Side-chain swaps in a minibinder against a Hyphomicrobium primase domain

The binder covers a largely hydrophobic patch formed by two helices and the neighboring strands and loops, with charged residues around the rim. That surface belongs to the DNA primase/nucleoside triphosphatase C-terminal domain-containing protein from Hyphomicrobium. All structures here are computer models, and the binding outcomes are predicted from them, not measured.

Target: MQALRNLQPRANSDDISWRIGIFAIERLRPDPNNWLAPSALWTEYSLWCRKKDVQPLPVANFLQKFDEAATILGVRKLRAGDEVGYARIAFKPTA

Starting binder: MSEEEESAEEEEEEYEIEAELRYFLRLYGNLDSYPENGKREFLKVIIERIEEIIEEYEDSDSPKVKELLEELRELLREAKEALEELN

Predicted complex (target, then binder):
Amino acid sequence: MQALRNLQPRANSDDISWRIGIFAIERLRPDPNNWLAPSALWTEYSLWCRKKDVQPLPVANFLQKFDEAATILGVRKLRAGDEVGYARIAFKPTA
Amino acid sequence: MSEEEESAEEEEEEYEIEAELRYFLRLYGNLDSYPENGKREFLKVIIERIEEIIEEYEDSDSPKVKELLEELRELLREAKEALEELN
């Protein structure tokens, strides 16, 4: 057990993962007929963060963490020409 | 509305409910890894969302939807108990 390692404490990566999960629950819906560009996804995430008075992650960090959530959602990253995006999800309508 | 349009709409509803349930179950399975404030926020969010889904579809005649709602009710009960234990 001790030989497994004294793993260094990680900065609150779990905090980041759960918050992205909440973002997905609140703002995204499954949609088999839709596709979201990464820039649109980040824009919605950053607006959501602003509404919650939370500093958004840098776009690269957010997309890396969202790729983990996407696997759980059964969302596929698909390449459409030179662009990679997220299939089978859409934004929920805003009031 | 034609029967084809009703069937397609019903299949879309079933897909959406099932996908959300699958997502809730996977995130809920990681609950112990969340910090305490994250656990509370997550539980409150899924409880509210599950209640919305149940209310929206409780009158559905679809056997698949009824089955999915029962699974959601089970998760709802567990989530409420988990939230109470944090308080």

Every swap is in the 87-residue binder, and each step builds on the running best, initially this starting design.

Step 1. As for Y15M/S33L, the binder is predicted to end up binding far worse. Its Tyr15 lay against target Pro32, while Ser33 only grazed target Asp14. The variant has no reliable docked model. Losing an aromatic ring against proline could matter, but Leu33 may share the blame.

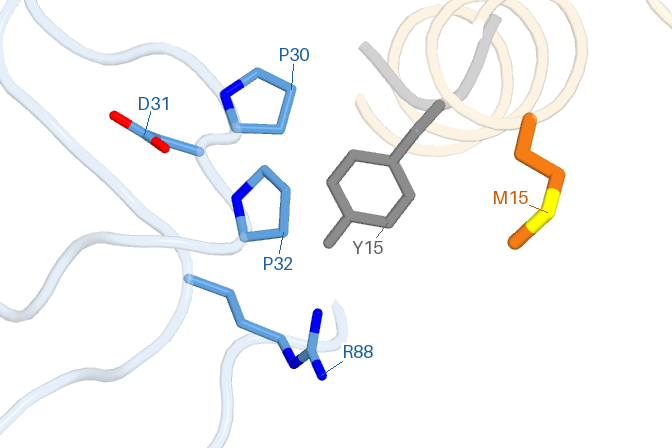
Y15M near target Pro30, Asp31, Pro32 and Arg88, with the old side chain gray, the new one orange and target residues blue. Dashes in these pictures mark polar contacts in a single prediction; some don't hold up in repeat predictions, and the text doesn't count them.

Step 2. Probably, G38I/E41W leaves the binder holding the target much less tightly in the prediction. Binder Gly38 skimmed target Trp18, and Glu41 touched target Trp18 and Ile22 while forming a salt bridge with Lys52. No dependable pose emerges, perhaps because the added bulk crowds the tryptophan.

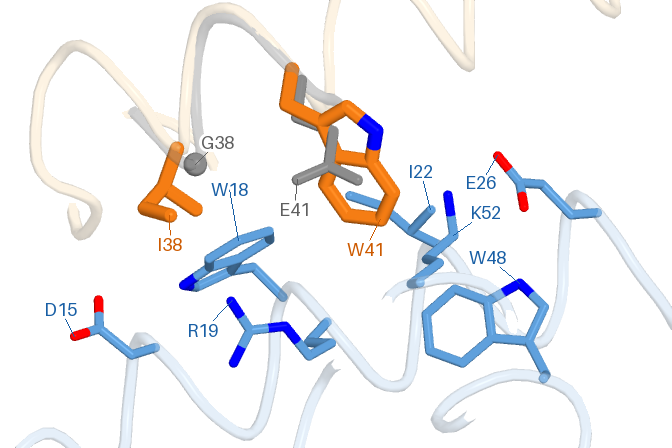
G38I/E41W laid onto the earlier pose, near target Trp18, Ile22 and Lys52.

Step 3. Applied to this binder, E16I/P35R is predicted to be detrimental to binding. Binder Pro35 rested on target Trp18, whereas Arg35 meets target Asp15. Binder position 16 stays marginal, brushing target Pro30 but no longer Arg29. Binder Glu41 also loses its salt bridge, and Val45 its contact with target Glu26. The new contact apparently cannot offset these changes.

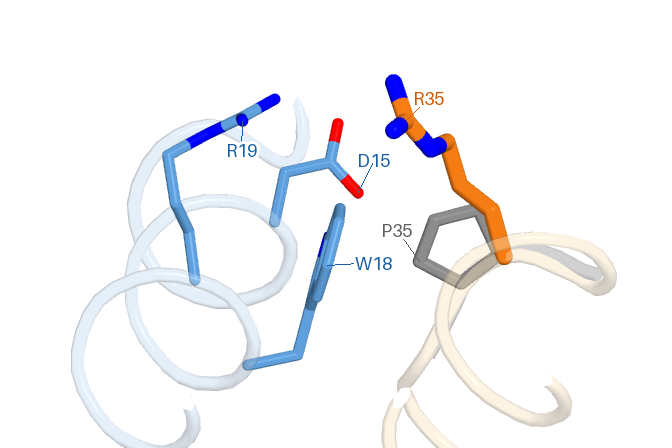
P35R beside target Asp15, Trp18 and Arg19.

Step 4. Y15D/E41R renders the binder far less potent in the prediction. The ring against target Pro32 becomes a small acid, and the partner of target Lys52 turns positive. Either change could be costly, but the complex is too uncertain to tell.

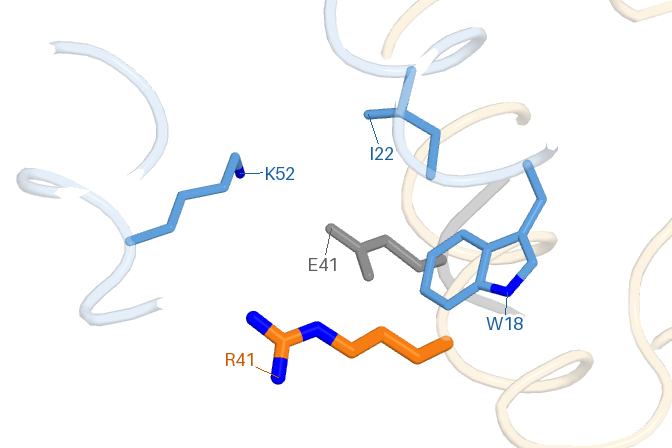
E41R laid onto the earlier pose, near target Trp18, Ile22 and Lys52.

Step 5. As for E41P/F42N, predicted binding ends up much worse. Binder Phe42 covered target Ile22 and Ile25, a greasy surface ill suited to asparagine, and proline at 41 may distort the binder's second helix. The variant finds no convincing placement.

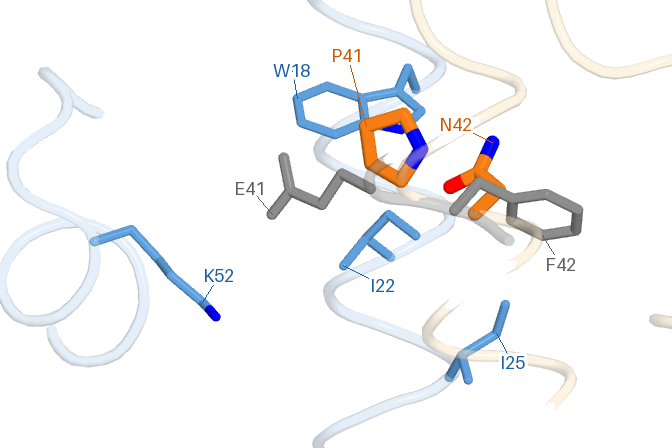
E41P/F42N with target Trp18, Ile22, Ile25 and Lys52.

Step 6. F42M/V45F probably leaves the binder attached much less tightly, going by the models. Binder Phe42 and Val45 both touched target Ile22 and Ile25, with Val45 also reaching Glu26. The replacements are still hydrophobic, yet docking becomes unreliable, which suggests that shape matters here too.

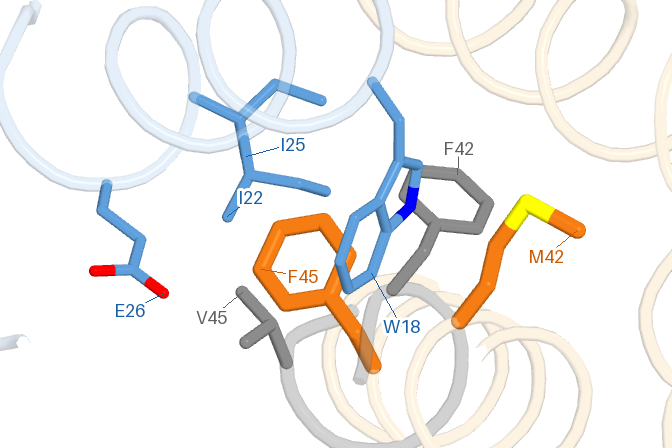
F42M/V45F with target Trp18, Ile22, Ile25 and Glu26.

Step 7. Applied to this binder, S33E/E41M is predicted to be strongly detrimental. Methionine cannot keep the salt bridge to target Lys52, and binder Glu33 brings an acid near target Asp14. With no trustworthy pose, both explanations remain guesses.

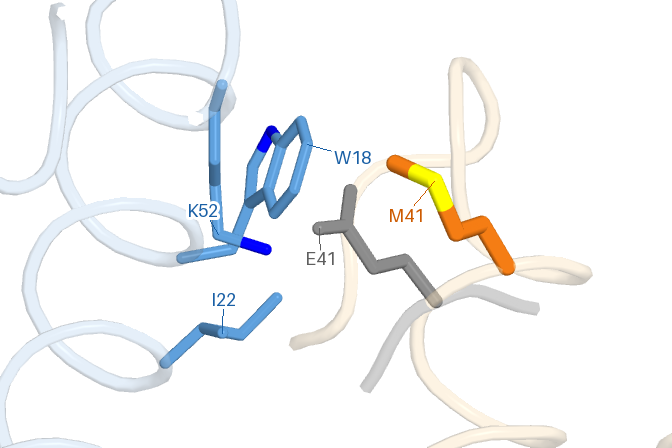
S33E/E41M's methionine laid onto the earlier pose, near target Trp18, Ile22 and Lys52.

Step 8. E20D/P35N renders the binder more potent in the prediction, and becomes the running best. Binder Glu20 lay against target Pro30; the shorter Asp20 forms a salt bridge with target Lys92. Binder position 35 leaves target Trp18, and its asparagine hydrogen-bonds to the backbone of target Asn12.

The pose shifts as well. Binder Tyr23 trades target Ile72 for Leu28 and Pro30, and binder Arg26 gains target Leu73. Binder Glu41 loses target Ile22 and Lys52, so that salt bridge looks dispensable. The gain may come from the new polar links or the reseating, and neither swap can be credited alone.

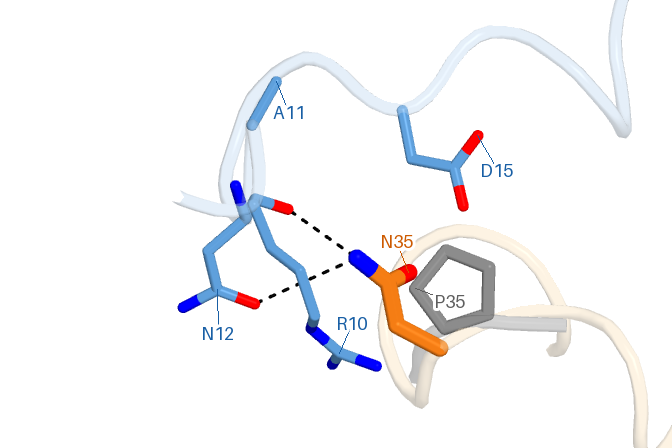
P35N, with the old binder laid onto the new pose, near target Arg10, Ala11, Asn12 and Asp15.

Step 9. As for E41R/E84A, the binder is expected to end up binding far worse. Binder Glu41 now touches just target Trp18, while Glu84, on the third helix, has no lasting target contact. The variant cannot be placed reliably. Suspicion falls on position 41, though not through the salt bridge, which was already gone.

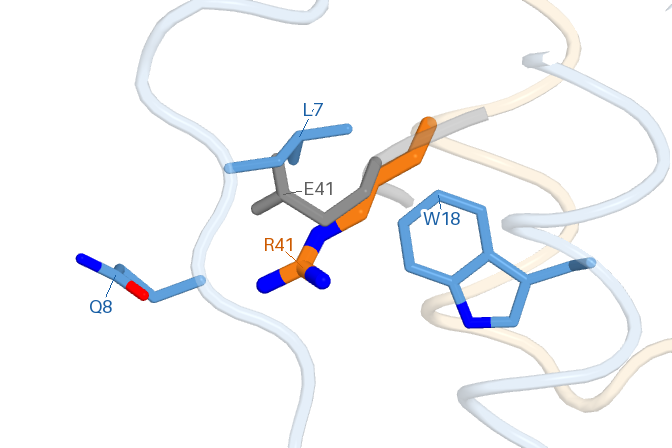
E41R with target Leu7, Gln8 and Trp18.

Step 10. Y15H/E41I probably leaves modelled binding much weaker. In the shifted pose, binder Tyr15 hydrogen-bonds to the backbone of target Pro30, which the shorter histidine may not reach. Isoleucine might seem a natural neighbor for target Trp18, but the pair yields no credible complex.

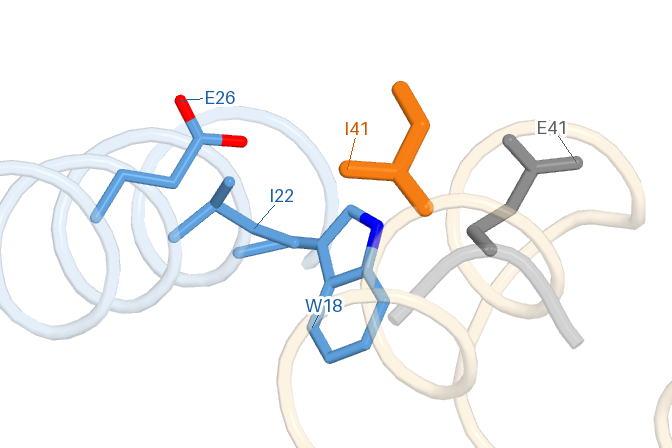
E41I with target Trp18, Ile22 and Glu26.

Step 11. Applied to this binder, E41K/R49Q is predicted to be very harmful to binding. Binder Arg49 had no persistent contact, so reversing the charge beside target Trp18 is the likelier cause. The docking is too doubtful to confirm that.

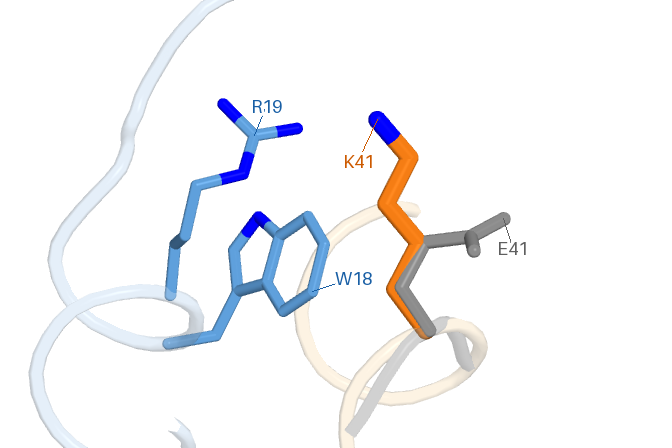
E41K laid onto the earlier pose, near target Trp18 and Arg19.

Step 12. E16Q/V45S renders the binder more potent by prediction, making this the running best. Binder Glu16 had a salt bridge with target Arg29; Gln16 hydrogen-bonds to that arginine and also touches target Lys92. Binder Tyr15 gains contact with Arg29 too, while Ser45 keeps valine's contact with target Ile22. The richer network around the arginine is a plausible explanation, although the swaps were not tested separately.

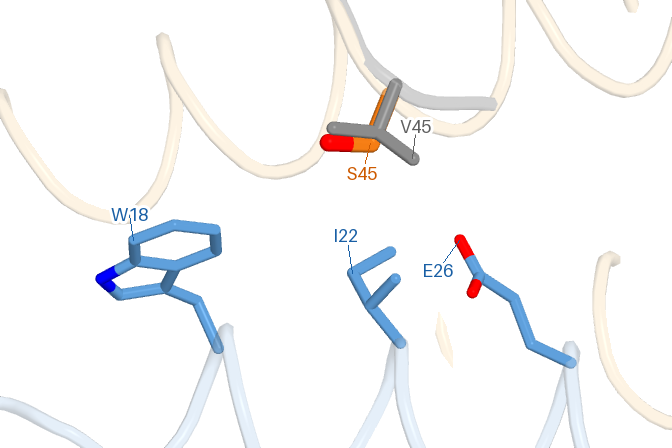
V45S with target Trp18, Ile22 and Glu26.

Step 13. As for L25R/D61E, the binder is predicted to end up binding about as well as before. Neither binder position engages the target consistently, before or after, which fits the result. The pair is not kept.

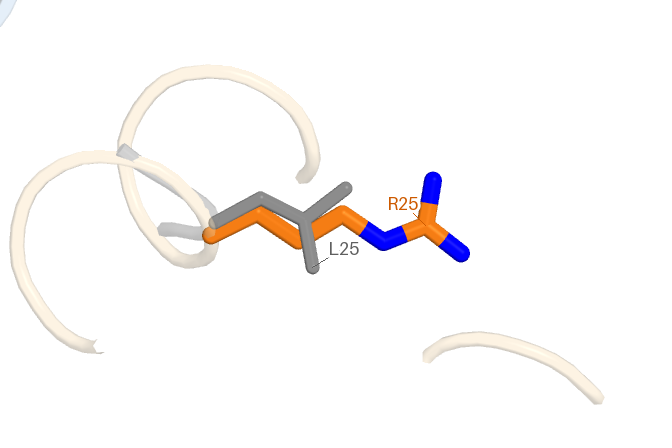
L25R, with no target residue close enough to be drawn.

Step 14. Y23L/E41L probably leaves the binder much less tightly bound in the models. Binder Tyr23 spanned target Ala24, Ile25, Leu28, Arg29, Pro30 and Leu73, and leucine is unlikely to cover as much. The glutamate against target Trp18 goes too, and no settled pose remains.

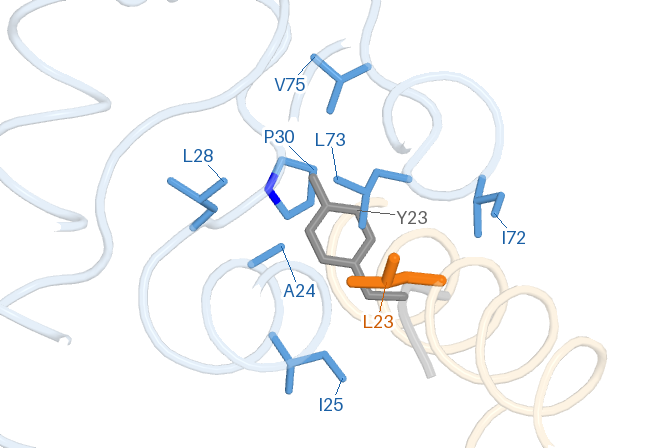
Y23L among target Ala24, Ile25, Leu28, Pro30 and Leu73.

Step 15. Applied to this binder, E12D/Q16M is predicted to be severely detrimental. Binder Glu12 had a salt bridge with target Arg29, and Gln16 a hydrogen bond to it. In a shifted pose, Asp12 instead touches target Pro32, and Met16 target Pro30 and Pro32. Binder Tyr15 gives up target Arg29 and its backbone hydrogen bond for Pro32 and Arg88, while Asp20 exchanges its salt bridge for target Pro30. Simple packing seems a poor substitute for this polar network.

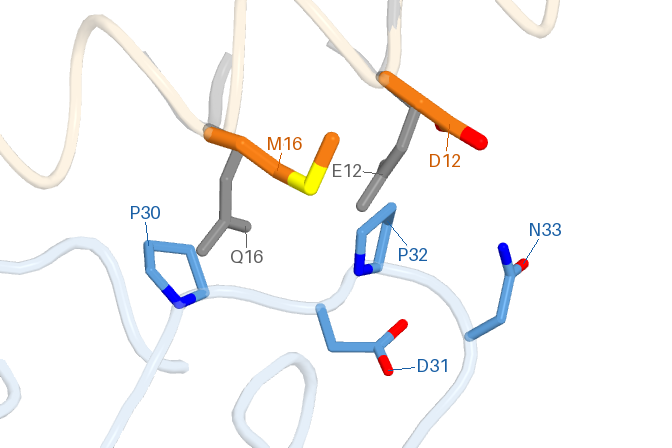
E12D/Q16M, with the old binder laid onto the new pose, near target Pro30, Asp31, Pro32 and Asn33.

Step 16. R26E/L27F renders the binder neither more nor less potent in the prediction. Binder Arg26 touched target Ile72 and Leu73 and hydrogen-bonded to the Ile72 backbone; Glu26 keeps only Leu73. Binder Phe27 retains leucine's contacts with target Gly21, Ile25 and Leu73 and adds Ala24, Ala69 and Ile72, though binder Tyr23 loses Ala24. Gains and losses may cancel, and the running best stands.

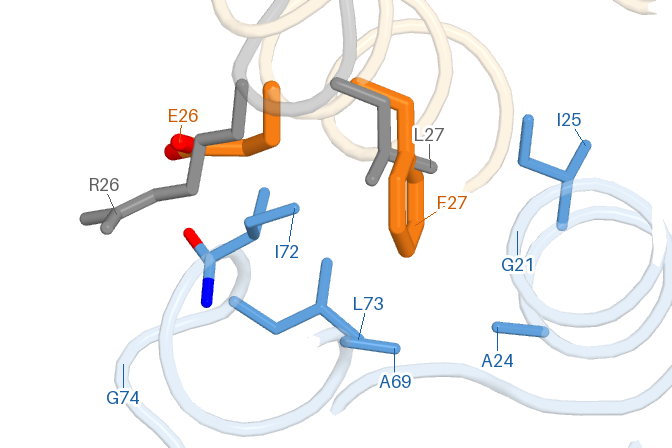
R26E/L27F with target Gly21, Ala24, Ile25, Ala69, Ile72 and Leu73.

Step 17. As for Y23W/L27M, the binder is predicted to end up binding worse. Binder Trp23 reaches target Val75 and Ile89 but leaves Ala24 and Ile25, and Met27 trades target Ile25 for Ile72. Binder Tyr15 moves from target Arg29 to Pro32, and both it and Gln16 lose their hydrogen bonds. The larger ring may be unsettling the neighboring network.

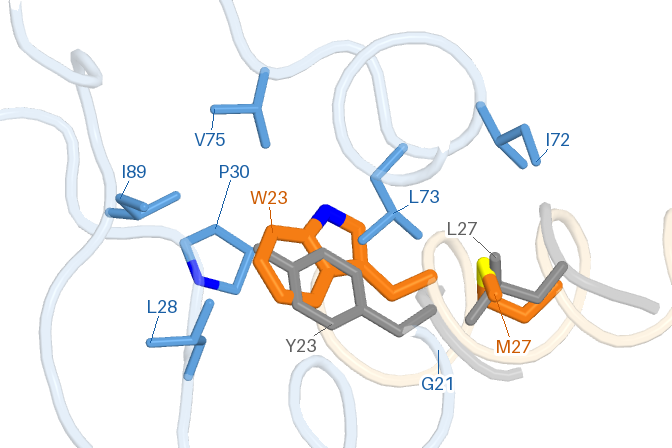
Y23W/L27M with target Gly21, Leu28, Pro30, Ile72, Leu73, Val75 and Ile89.

Step 18. Y23M/E41D probably leaves predicted binding far weaker. Binder Met23 keeps only target Ile25 and Leu73 from the tyrosine's broad footprint, while Asp41 still touches target Trp18. The visible loss is at 23, though the shorter acid could contribute.

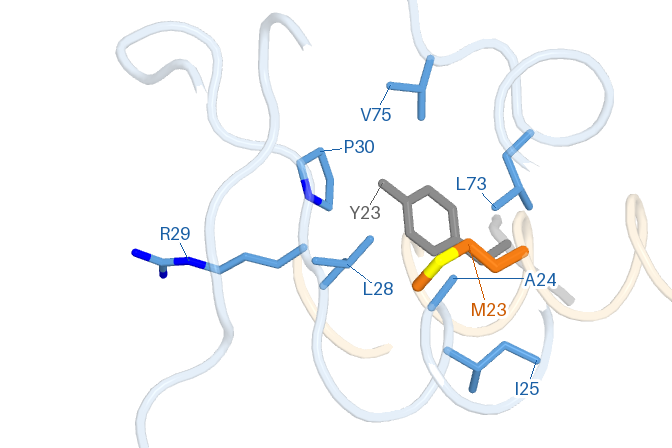
Y23M among target Ala24, Ile25, Leu28, Arg29, Pro30 and Leu73.

Step 19. Applied to this binder, Y23W/R26V is predicted to be highly detrimental. Binder Trp23 gains target Ile89 but loses Ile25. Binder Val26 still touches target Ile72, without arginine's backbone hydrogen bond or Leu73 contact. Binder Tyr15 and Gln16 again lose their hydrogen bonds, which points toward the tryptophan common to both variants.

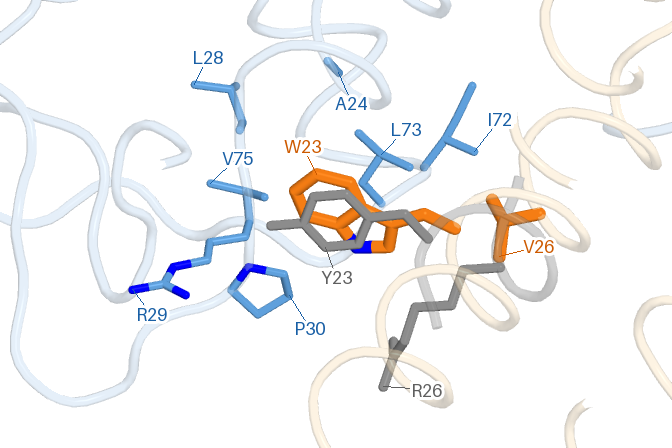
Y23W/R26V with target Ala24, Leu28, Arg29, Pro30, Ile72 and Leu73.

The overall best comes from step 12 and carries E16Q/E20D/P35N/V45S. It is predicted to bind far better than the start, with a confidently modelled interface.

Final binder: MSEEEESAEEEEEEYQIEADLRYFLRLYGNLDSYNENGKREFLKSIIERIEEIIEEYEDSDSPKVKELLEELRELLREAKEALEELN

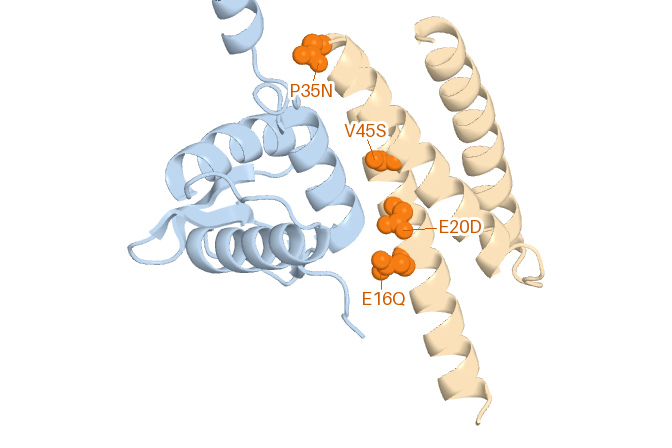
The final complex, with the target pale blue, the binder pale orange and side chains that differ from the start as orange spheres.

The predictions favor a hydrophobic center with precise polar links at its edge. Tyrosine at binder position 23 covers the patch from target Ala24 to Pro30, plus Leu73; variants with leucine, methionine or tryptophan there all fared worse. Binder Phe24, Leu27 and Phe42 surround target Ile25, and Ala19 sits against target Pro30. Phenylalanine at 27 was tolerated alongside Glu26.

At the edge, the models favor binder Glu12, Tyr15 and Gln16 around target Arg29, with Tyr15 also bonding to the Pro30 backbone. They place binder Asp20 against target Lys92 and Arg26 on the backbone of target Ile72. On the other side, binder Tyr34 and Glu41 flank target Trp18, and a small serine at 45 suffices beside target Ile22. Binder Asn35 arrived with an improvement, but its hydrogen bond is not among the final contacts.

The predictions argue against resizing the ring at 23, trading the polar network for hydrophobic contacts, or replacing Tyr15, Phe42 or Glu41. Every variant that changed Glu41 fared far worse, which its modest final contact does not explain. Since all swaps came in pairs, these preferences for single positions remain inferences.